The target was a ubiquitin-like domain-containing protein.

Target sequence: GGATSFCPINGHTIHLDNDLKTVSAYGLSSGTSVSLLILSRPVPFQVFIKNEKGQTETYDVTEDETVDSLQRKIFNKQRTPGDQQRLIYSGRQLESKKKLKDYDITSGSTIYMTLCLRGG

Starting antibody Fv, with each chain numbered sequentially: VH: QVQLVQSGAEVKKPGSSVKVSCKASGGTFSNAYYHWVRQAPGQGLEWMGEINALLGTTDYNQRFKGRVTITADESTSTAYMELSSLRSEDTAVYYCAREEWIGPTPIIAIWGQGTLVTVSS VL: DIVMTQTPLSLSVTPGQPASISCRSSQSLEDSDGYQDLHWYLQKPGQSPQLLIYEASNRASGVPDRFSGSGSGTDFTLKISRVEAEDVGVYYCMQDNPDSTTFGQGTKLEIK

The predicted pose of the binder on its target:
Amino acid sequence: GGATSFCPINGHTIHLDNDLKTVSAYGLSSGTSVSLLILSRPVPFQVFIKNEKGQTETYDVTEDETVDSLQRKIFNKQRTPGDQQRLIYSGRQLESKKKLKDYDITSGSTIYMTLCLRGG
Amino acid sequence: QVQLVQSGAEVKKPGSSVKVSCKASGGTFSNAYYHWVRQAPGQGLEWMGEINALLGTTDYNQRFKGRVTITADESTSTAYMELSSLRSEDTAVYYCAREEWIGPTPIIAIWGQGTLVTVSS
Amino acid sequence: DIVMTQTPLSLSVTPGQPASISCRSSQSLEDSDGYQDLHWYLQKPGQSPQLLIYEASNRASGVPDRFSGSGSGTDFTLKISRVEAEDVGVYYCMQDNPDSTTFGQGTKLEIK
């Protein structure tokens, strides 16, 4: 994921991913002119949250976003408290402190939500 | 309201281990993360690690290099922290703490009373 | 690792006067939604820490309105508009970025 950036070196274009590399990693030397494009943010994509009733809502997220950030978005739209949200993707319950990319969640992924009943 | 009650103070010899308990009451145990934070005499707070009480998954501060084990037992509503290969610099008050959801935000908000562990010859 | 630096490390304040504590992080604490992963705790003498401010500027339940937090990115401030005797203790900032959890060194507040 992420936007592609280019930085010419001695007339050549170098592909820069989401992370900036050190100048030495690209073979730069004294006297070389460089144009640098810095990626400001991960590219947003859409995921679907499907509840137990089969209703689906769409959320804009990024791959570096944490599960609890997504849970916050769900709360803001549906008012389901985060401690009651049980999110499941590919048979795994999502942990609030992990990132979406840790679960290979990508554009168009459907994440299932069940409600955790408050225990007695 | 959830309350956390920790086990009593301990005196340990260097090289031994200590296991501190943290019992939760007044809420659902397994829907929260539990954290362990220590404080050496006259010093600041140092985060040691956390556990997802439902899934049992953990994350540890690398400074402890595998000497810390955090566990949770839903049947007794109790979290534990075990610190092995104790040294004199491990003398500290050990706190457990629990995250609470404040609206949409999970935040460390509930703290136990602390457990003094003294490591001396 | 994110380094959290508090200044001052100690301050002595006349009752009724304001106090201000700075917390700086080595990296931005702004998450992808613009929220600040920066929180403030007070540890009164002989007590466990207690949450004062979450997400830079929100007071926790029961915290008096003389406490306020502000800041974003790498620079954050806790202010007490009128210090009272019960405010004595050590103030900690804490960050809980998803990759780590780190406390500042603490700022001891005393009554002069």

Every structure and outcome described here was predicted, and none came from a binding measurement.

## Trial 1: VH 28 and VL 35

Combining VH T28L with VL Y35E gave a variant predicted to bind far worse than the starting design. VH Thr28, in CDR-H1, had hydrogen-bonded to the backbone of target Gly119, and VL Tyr35, in CDR-L1, had rested against target Arg72. Leucine lacks the hydroxyl and glutamate the aromatic face, but the variant could not be placed reliably, so neither loss could be singled out.

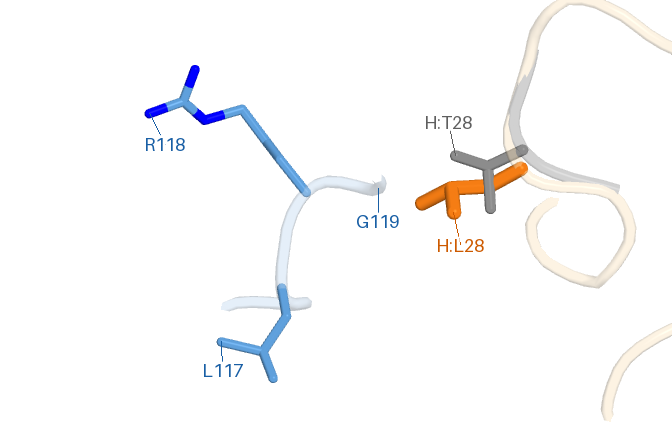
VH T28L is shown near target Leu117, Arg118 and Gly119, with the old side chain gray, the new one orange and target residues blue. Each close-up shows one of several predicted models, with close polar atoms joined by dashes; a bond that most other predictions lack is treated as absent in the text.

## Trial 2: VH 55

The single change VH L55F was predicted to bind far better, and this variant became the current lead. In CDR-H2, Leu55 had contacted only target Glu95, whereas phenylalanine reached target Gln93 as well. VH Tyr33 also gained packing against target Glu95 and hydrogen bonds to that residue and the backbone of target Lys97. The broader ring probably covered more of this target loop and helped seat it against Tyr33.

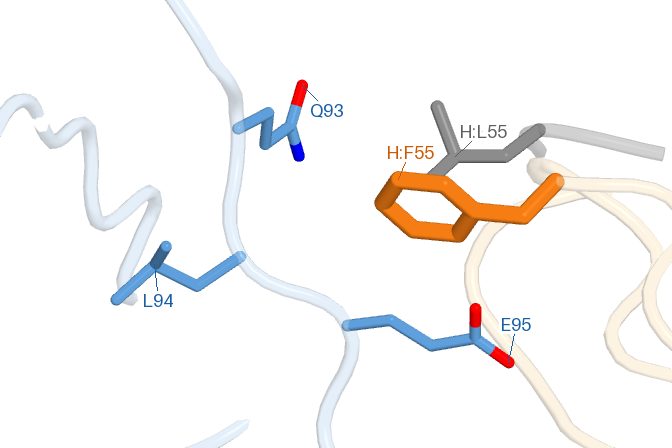
VH L55F is shown beside target Gln93, Leu94 and Glu95.

## Trial 3: VH 31 and 57

With VH N31G and T57I, predicted binding was far worse than for the current lead. VH Asn31 had made no consistent contact, but VH Thr57 had both touched and hydrogen-bonded to target Glu95. An isoleucine side chain cannot form that bond, and glycine may have loosened CDR-H1. Without a dependable model of the complex, both explanations remained tentative.

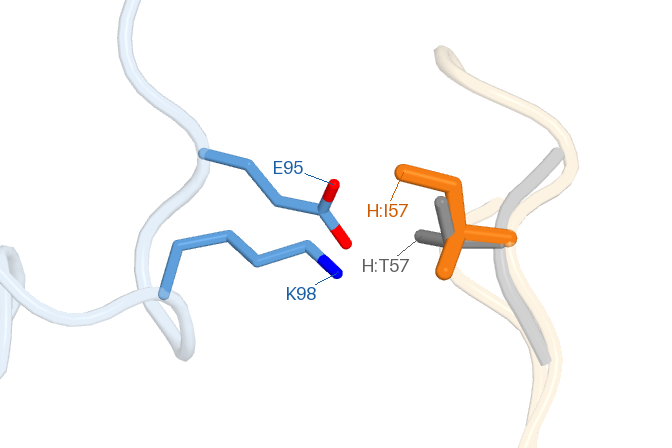
VH T57I is shown near target Glu95 and Lys98, with the variant laid onto the earlier design's pose.

## Trial 4: VH 28 and 99

A variant carrying VH T28S and E99N was predicted to bind far worse. VH Ser28 only grazed target Gly119, where threonine had made a hydrogen bond. In CDR-H3, neutral Asn99 gave up the salt bridge from Glu99 to target Lys97, and VH Tyr33 lost its packing against target Glu95. A looser hold on that loop may have contributed, although the two changes were not separated.

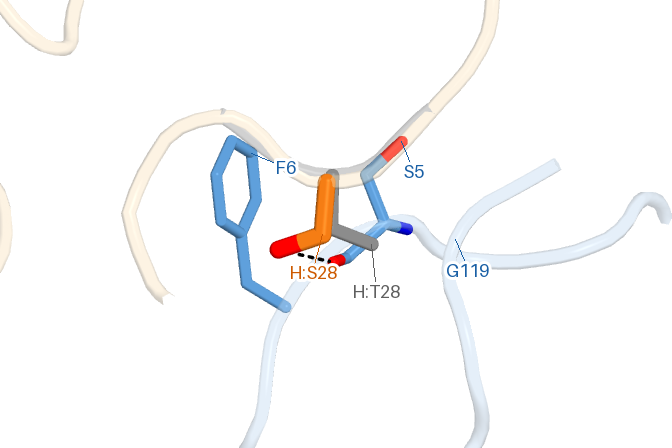
VH T28S is shown with target Ser5, Phe6 and Gly119, with the old binder laid onto the new pose.

## Trial 5: VH 31 and 54

VH N31D and L54W together made predicted binding far worse. VH Asp31 formed a salt bridge with target Arg118, where asparagine had had no regular partner. VH Trp54 lay against target Ala3, replacing leucine's faint contact with target Gln93. These apparently useful contacts did not explain the result.

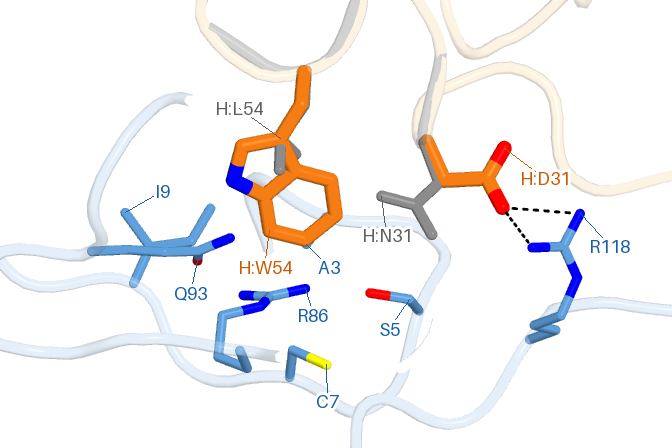
VH L54W and N31D are shown with target residues including Ala3, Gln93 and Arg118, with the old binder laid onto the new pose.

## Trial 6: VH 99 and VL 35

Pairing VH E99D with VL Y35E produced a design predicted to bind far worse, and no trustworthy pose emerged. Aspartate kept the charge that had paired VH Glu99 with target Lys97 but shortened its reach. VL Y35E again removed the ring beside target Arg72. Its presence in two large setbacks suggested that an opposite charge was a poor substitute for aromatic packing, but it was never tested alone.

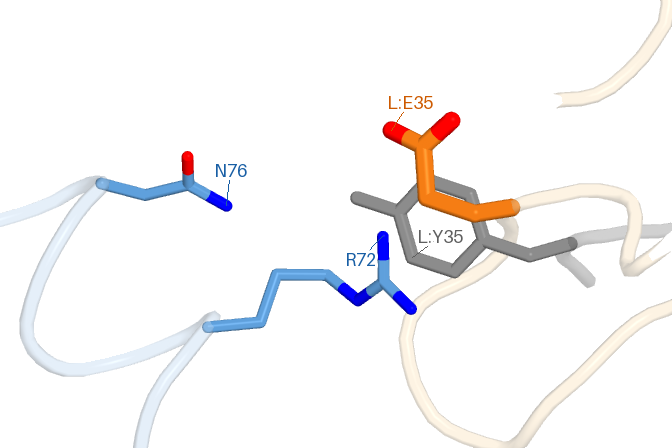
VL Y35E is shown near target Arg72 and Asn76.

## Trial 7: VH 105 and 106

The design with VH T105S and P106R was predicted to bind better and became the current lead, retaining VH Phe55. In CDR-H3, Pro106 had simply rested against target Asp68. Arginine kept that contact, added a salt bridge to it and extended to target Ser96 and Lys97, despite the like charge of the lysine.

VH Ser105 brushed target Arg72, whereas threonine had made no steady contact, and VH Phe55 now reached target Leu94 too. An arginine spanning the target's helix and loop seemed the likelier source of the gain, but neither change was isolated.

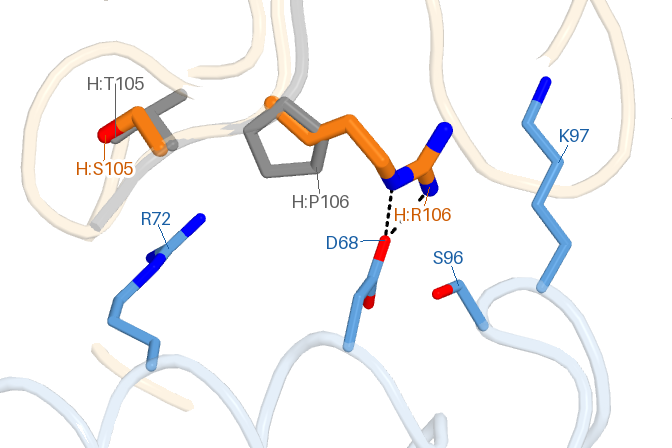
VH P106R and T105S are shown with target Asp68, Arg72, Ser96 and Lys97.

## Trial 8: VH 55 and 106

After VH F55A and R106S, the antibody was predicted to bind worse than the current lead. VH Ala55 kept target Glu95 but lost Gln93 and Leu94, while VH Ser106 held none of arginine's contacts. Target Glu95 also lost packing with VH Tyr33 and Asn52, and its hydrogen bond to Tyr33. New hydrogen bonds, from VH Asn52 to target Glu95 and from VH Asn31 to the backbone of target Asp83, apparently could not make up for trimming two large side chains.

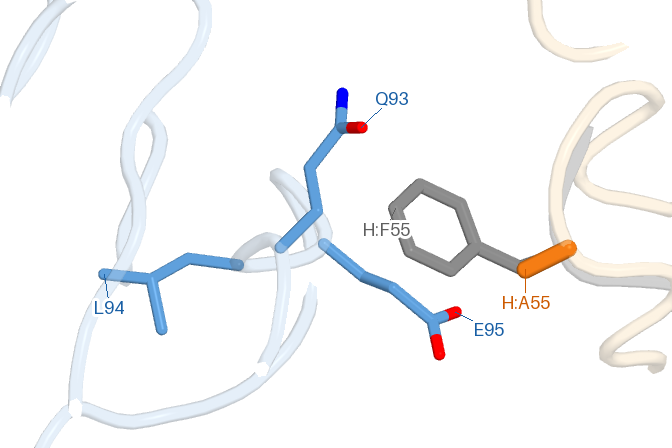
VH F55A is shown beside target Gln93, Leu94 and Glu95.

## Trial 9: VH 99

On its own, VH E99Y led to worse predicted binding. Tyrosine lay against target Lys97 and hydrogen-bonded to it, replacing glutamate's salt bridge. The cost could have come from the added bulk, the lost charge or both.

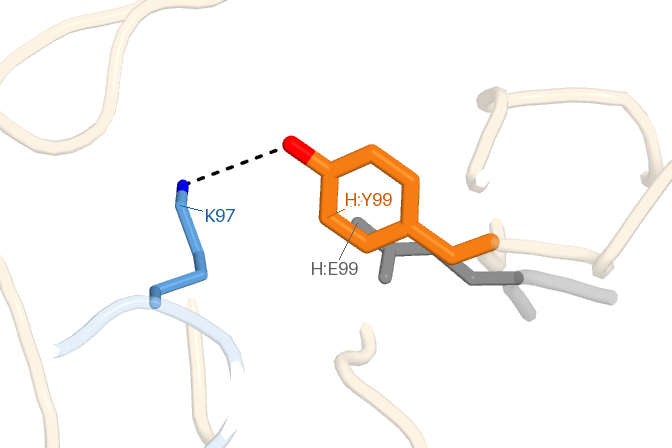
VH E99Y is shown next to target Lys97.

## Trial 10: VH 28 and 99

VH T28S and E99N, now applied to the lead containing VH Ser105 and Arg106, left predicted binding about the same. VH Ser28 traded the backbone hydrogen bond for glancing contact with target Arg118 and Gly119. VH Asn99 again lost the salt bridge, and VH Arg106 moved off target Ser96.

This time, however, VL Asp96 formed a salt bridge with target Lys97. That substitute, or the support of VH Arg106, may explain why the pair that had been so costly in trial 4 was tolerated. It was not carried forward.

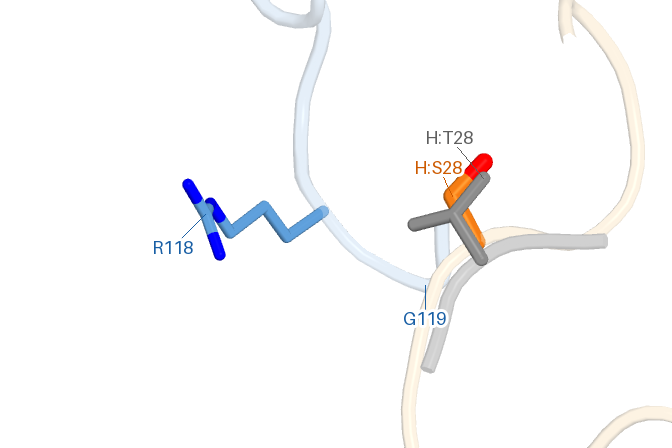
VH T28S is shown near target Arg118 and Gly119.

## Trial 11: VH 28 and VL 98

The variant with VH T28S and VL P98S was predicted to bind about as well as the current lead, which was kept. VH Ser28 lost the hydrogen bond to target Gly119, and VL Ser98, in CDR-L3, lost proline's contact with target Thr66. Neither interaction appeared essential in this background.

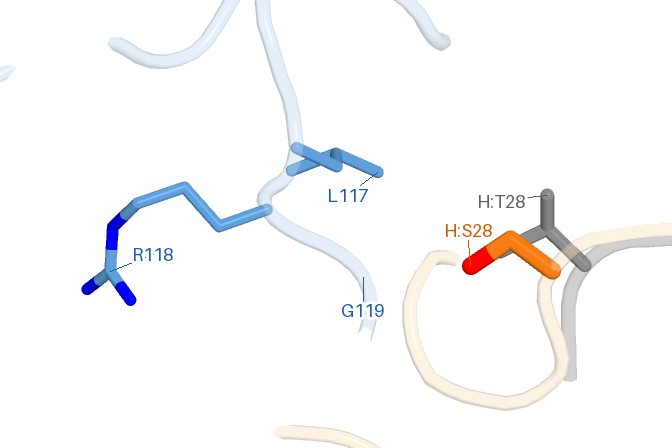
VH T28S is shown with target Leu117, Arg118 and Gly119.

## Trial 12: VL 36

VL Q36N made no appreciable difference to predicted binding and was not adopted. Neither glutamine nor the shorter asparagine consistently touched the target from this CDR-L1 position, which fitted the neutral result.

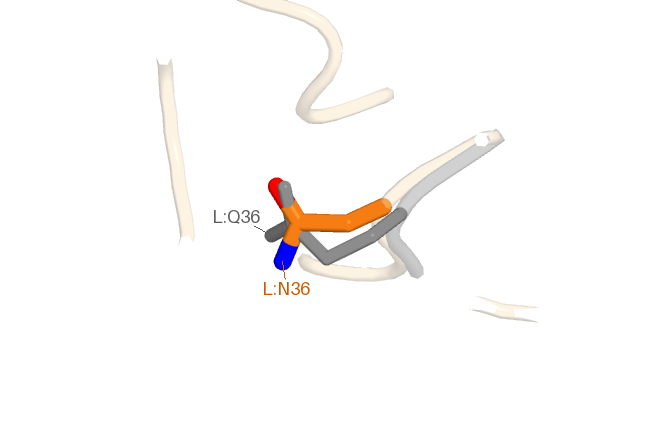
VL Q36N is shown, with no target residue close enough to be drawn.

## Trial 13: VH 99 and VL 98

Predicted binding was essentially unchanged by VH E99N with VL P98S, and the current lead stayed. The salt bridge to target Lys97 and the contact with target Thr66 both disappeared, but VH Arg106 no longer held its charge close to that lysine. Reduced repulsion may have offset the losses. With asparagine twice tolerated in this lead, lost charge alone seemed unlikely to explain the cost of VH E99Y.

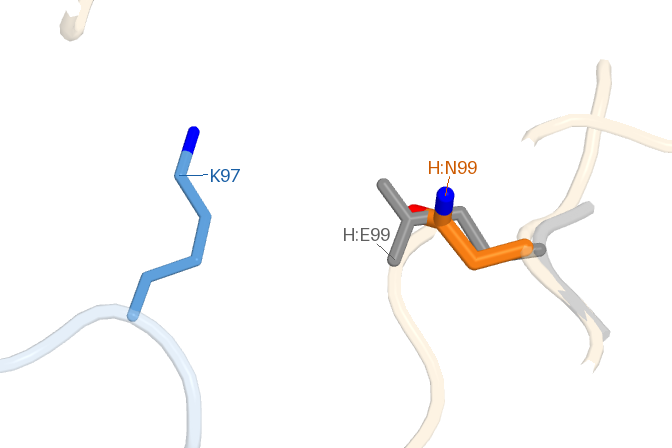
VH E99N is shown next to target Lys97.

## Trial 14: VH 108

With VH I108V, the design was predicted to bind neither better nor worse, and the change was set aside. Neither isoleucine nor valine made a lasting target contact from this CDR-H3 position, so one carbon fewer probably mattered little.

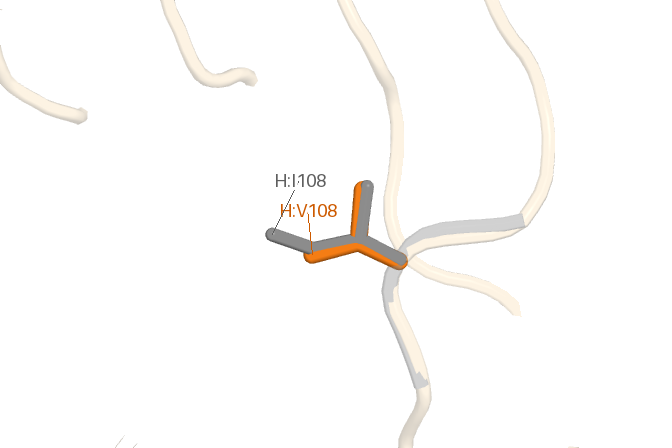
VH I108V is shown, with no target residue near enough to be drawn.

## What the predictions favored

The best design carried VH L55F, T105S and P106R. It was predicted to bind far better than the start, and its interface was modelled with moderate confidence.

Final design: VH: QVQLVQSGAEVKKPGSSVKVSCKASGGTFSNAYYHWVRQAPGQGLEWMGEINALFGTTDYNQRFKGRVTITADESTSTAYMELSSLRSEDTAVYYCAREEWIGPSRIIAIWGQGTLVTVSS VL: DIVMTQTPLSLSVTPGQPASISCRSSQSLEDSDGYQDLHWYLQKPGQSPQLLIYEASNRASGVPDRFSGSGSGTDFTLKISRVEAEDVGVYYCMQDNPDSTTFGQGTKLEIK

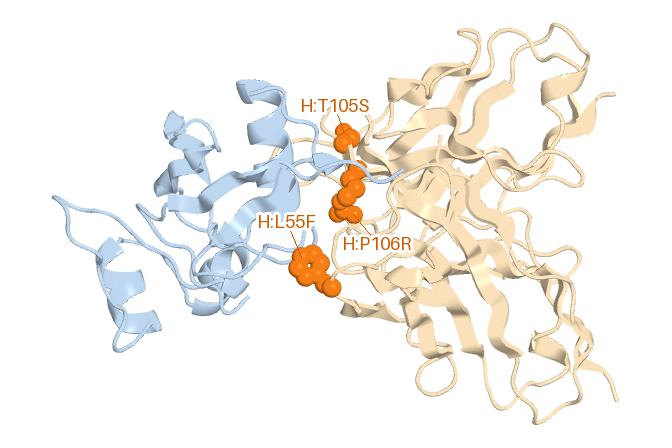
The whole final complex is shown with the target pale blue, the binder pale orange and the side chains that differ from the start as orange spheres.

Along the target loop from Gln93 to Lys97, the predictions most clearly favored an aromatic ring at VH 55. It was supported by hydrogen bonds from VH Tyr33 and Thr57, and by the acidic VH Glu50 and Glu99 at target Lys97. They also favored a long, positive side chain at VH 106 reaching target Asp68, introduced together with serine at VH 105.

On the target's helical surface, VH Trp101, VH Pro104 and VL Tyr35 supplied ring packing. VL Asp31 and Glu55 paired with target Arg72, and VL Asp33 with target Lys73. Of these binder residues, only Tyr35 was varied.

The predictions disfavored tyrosine at VH 99. On the weaker evidence of paired changes, they also argued against shrinking VH 55 and 106 together, glutamate at VL 35, VH Gly31 with Ile57, and VH Asp31 with Trp54. Serine at VH 28 or VL 98 and asparagine at VH 99 were tolerated in the final lead, but offered no predicted gain.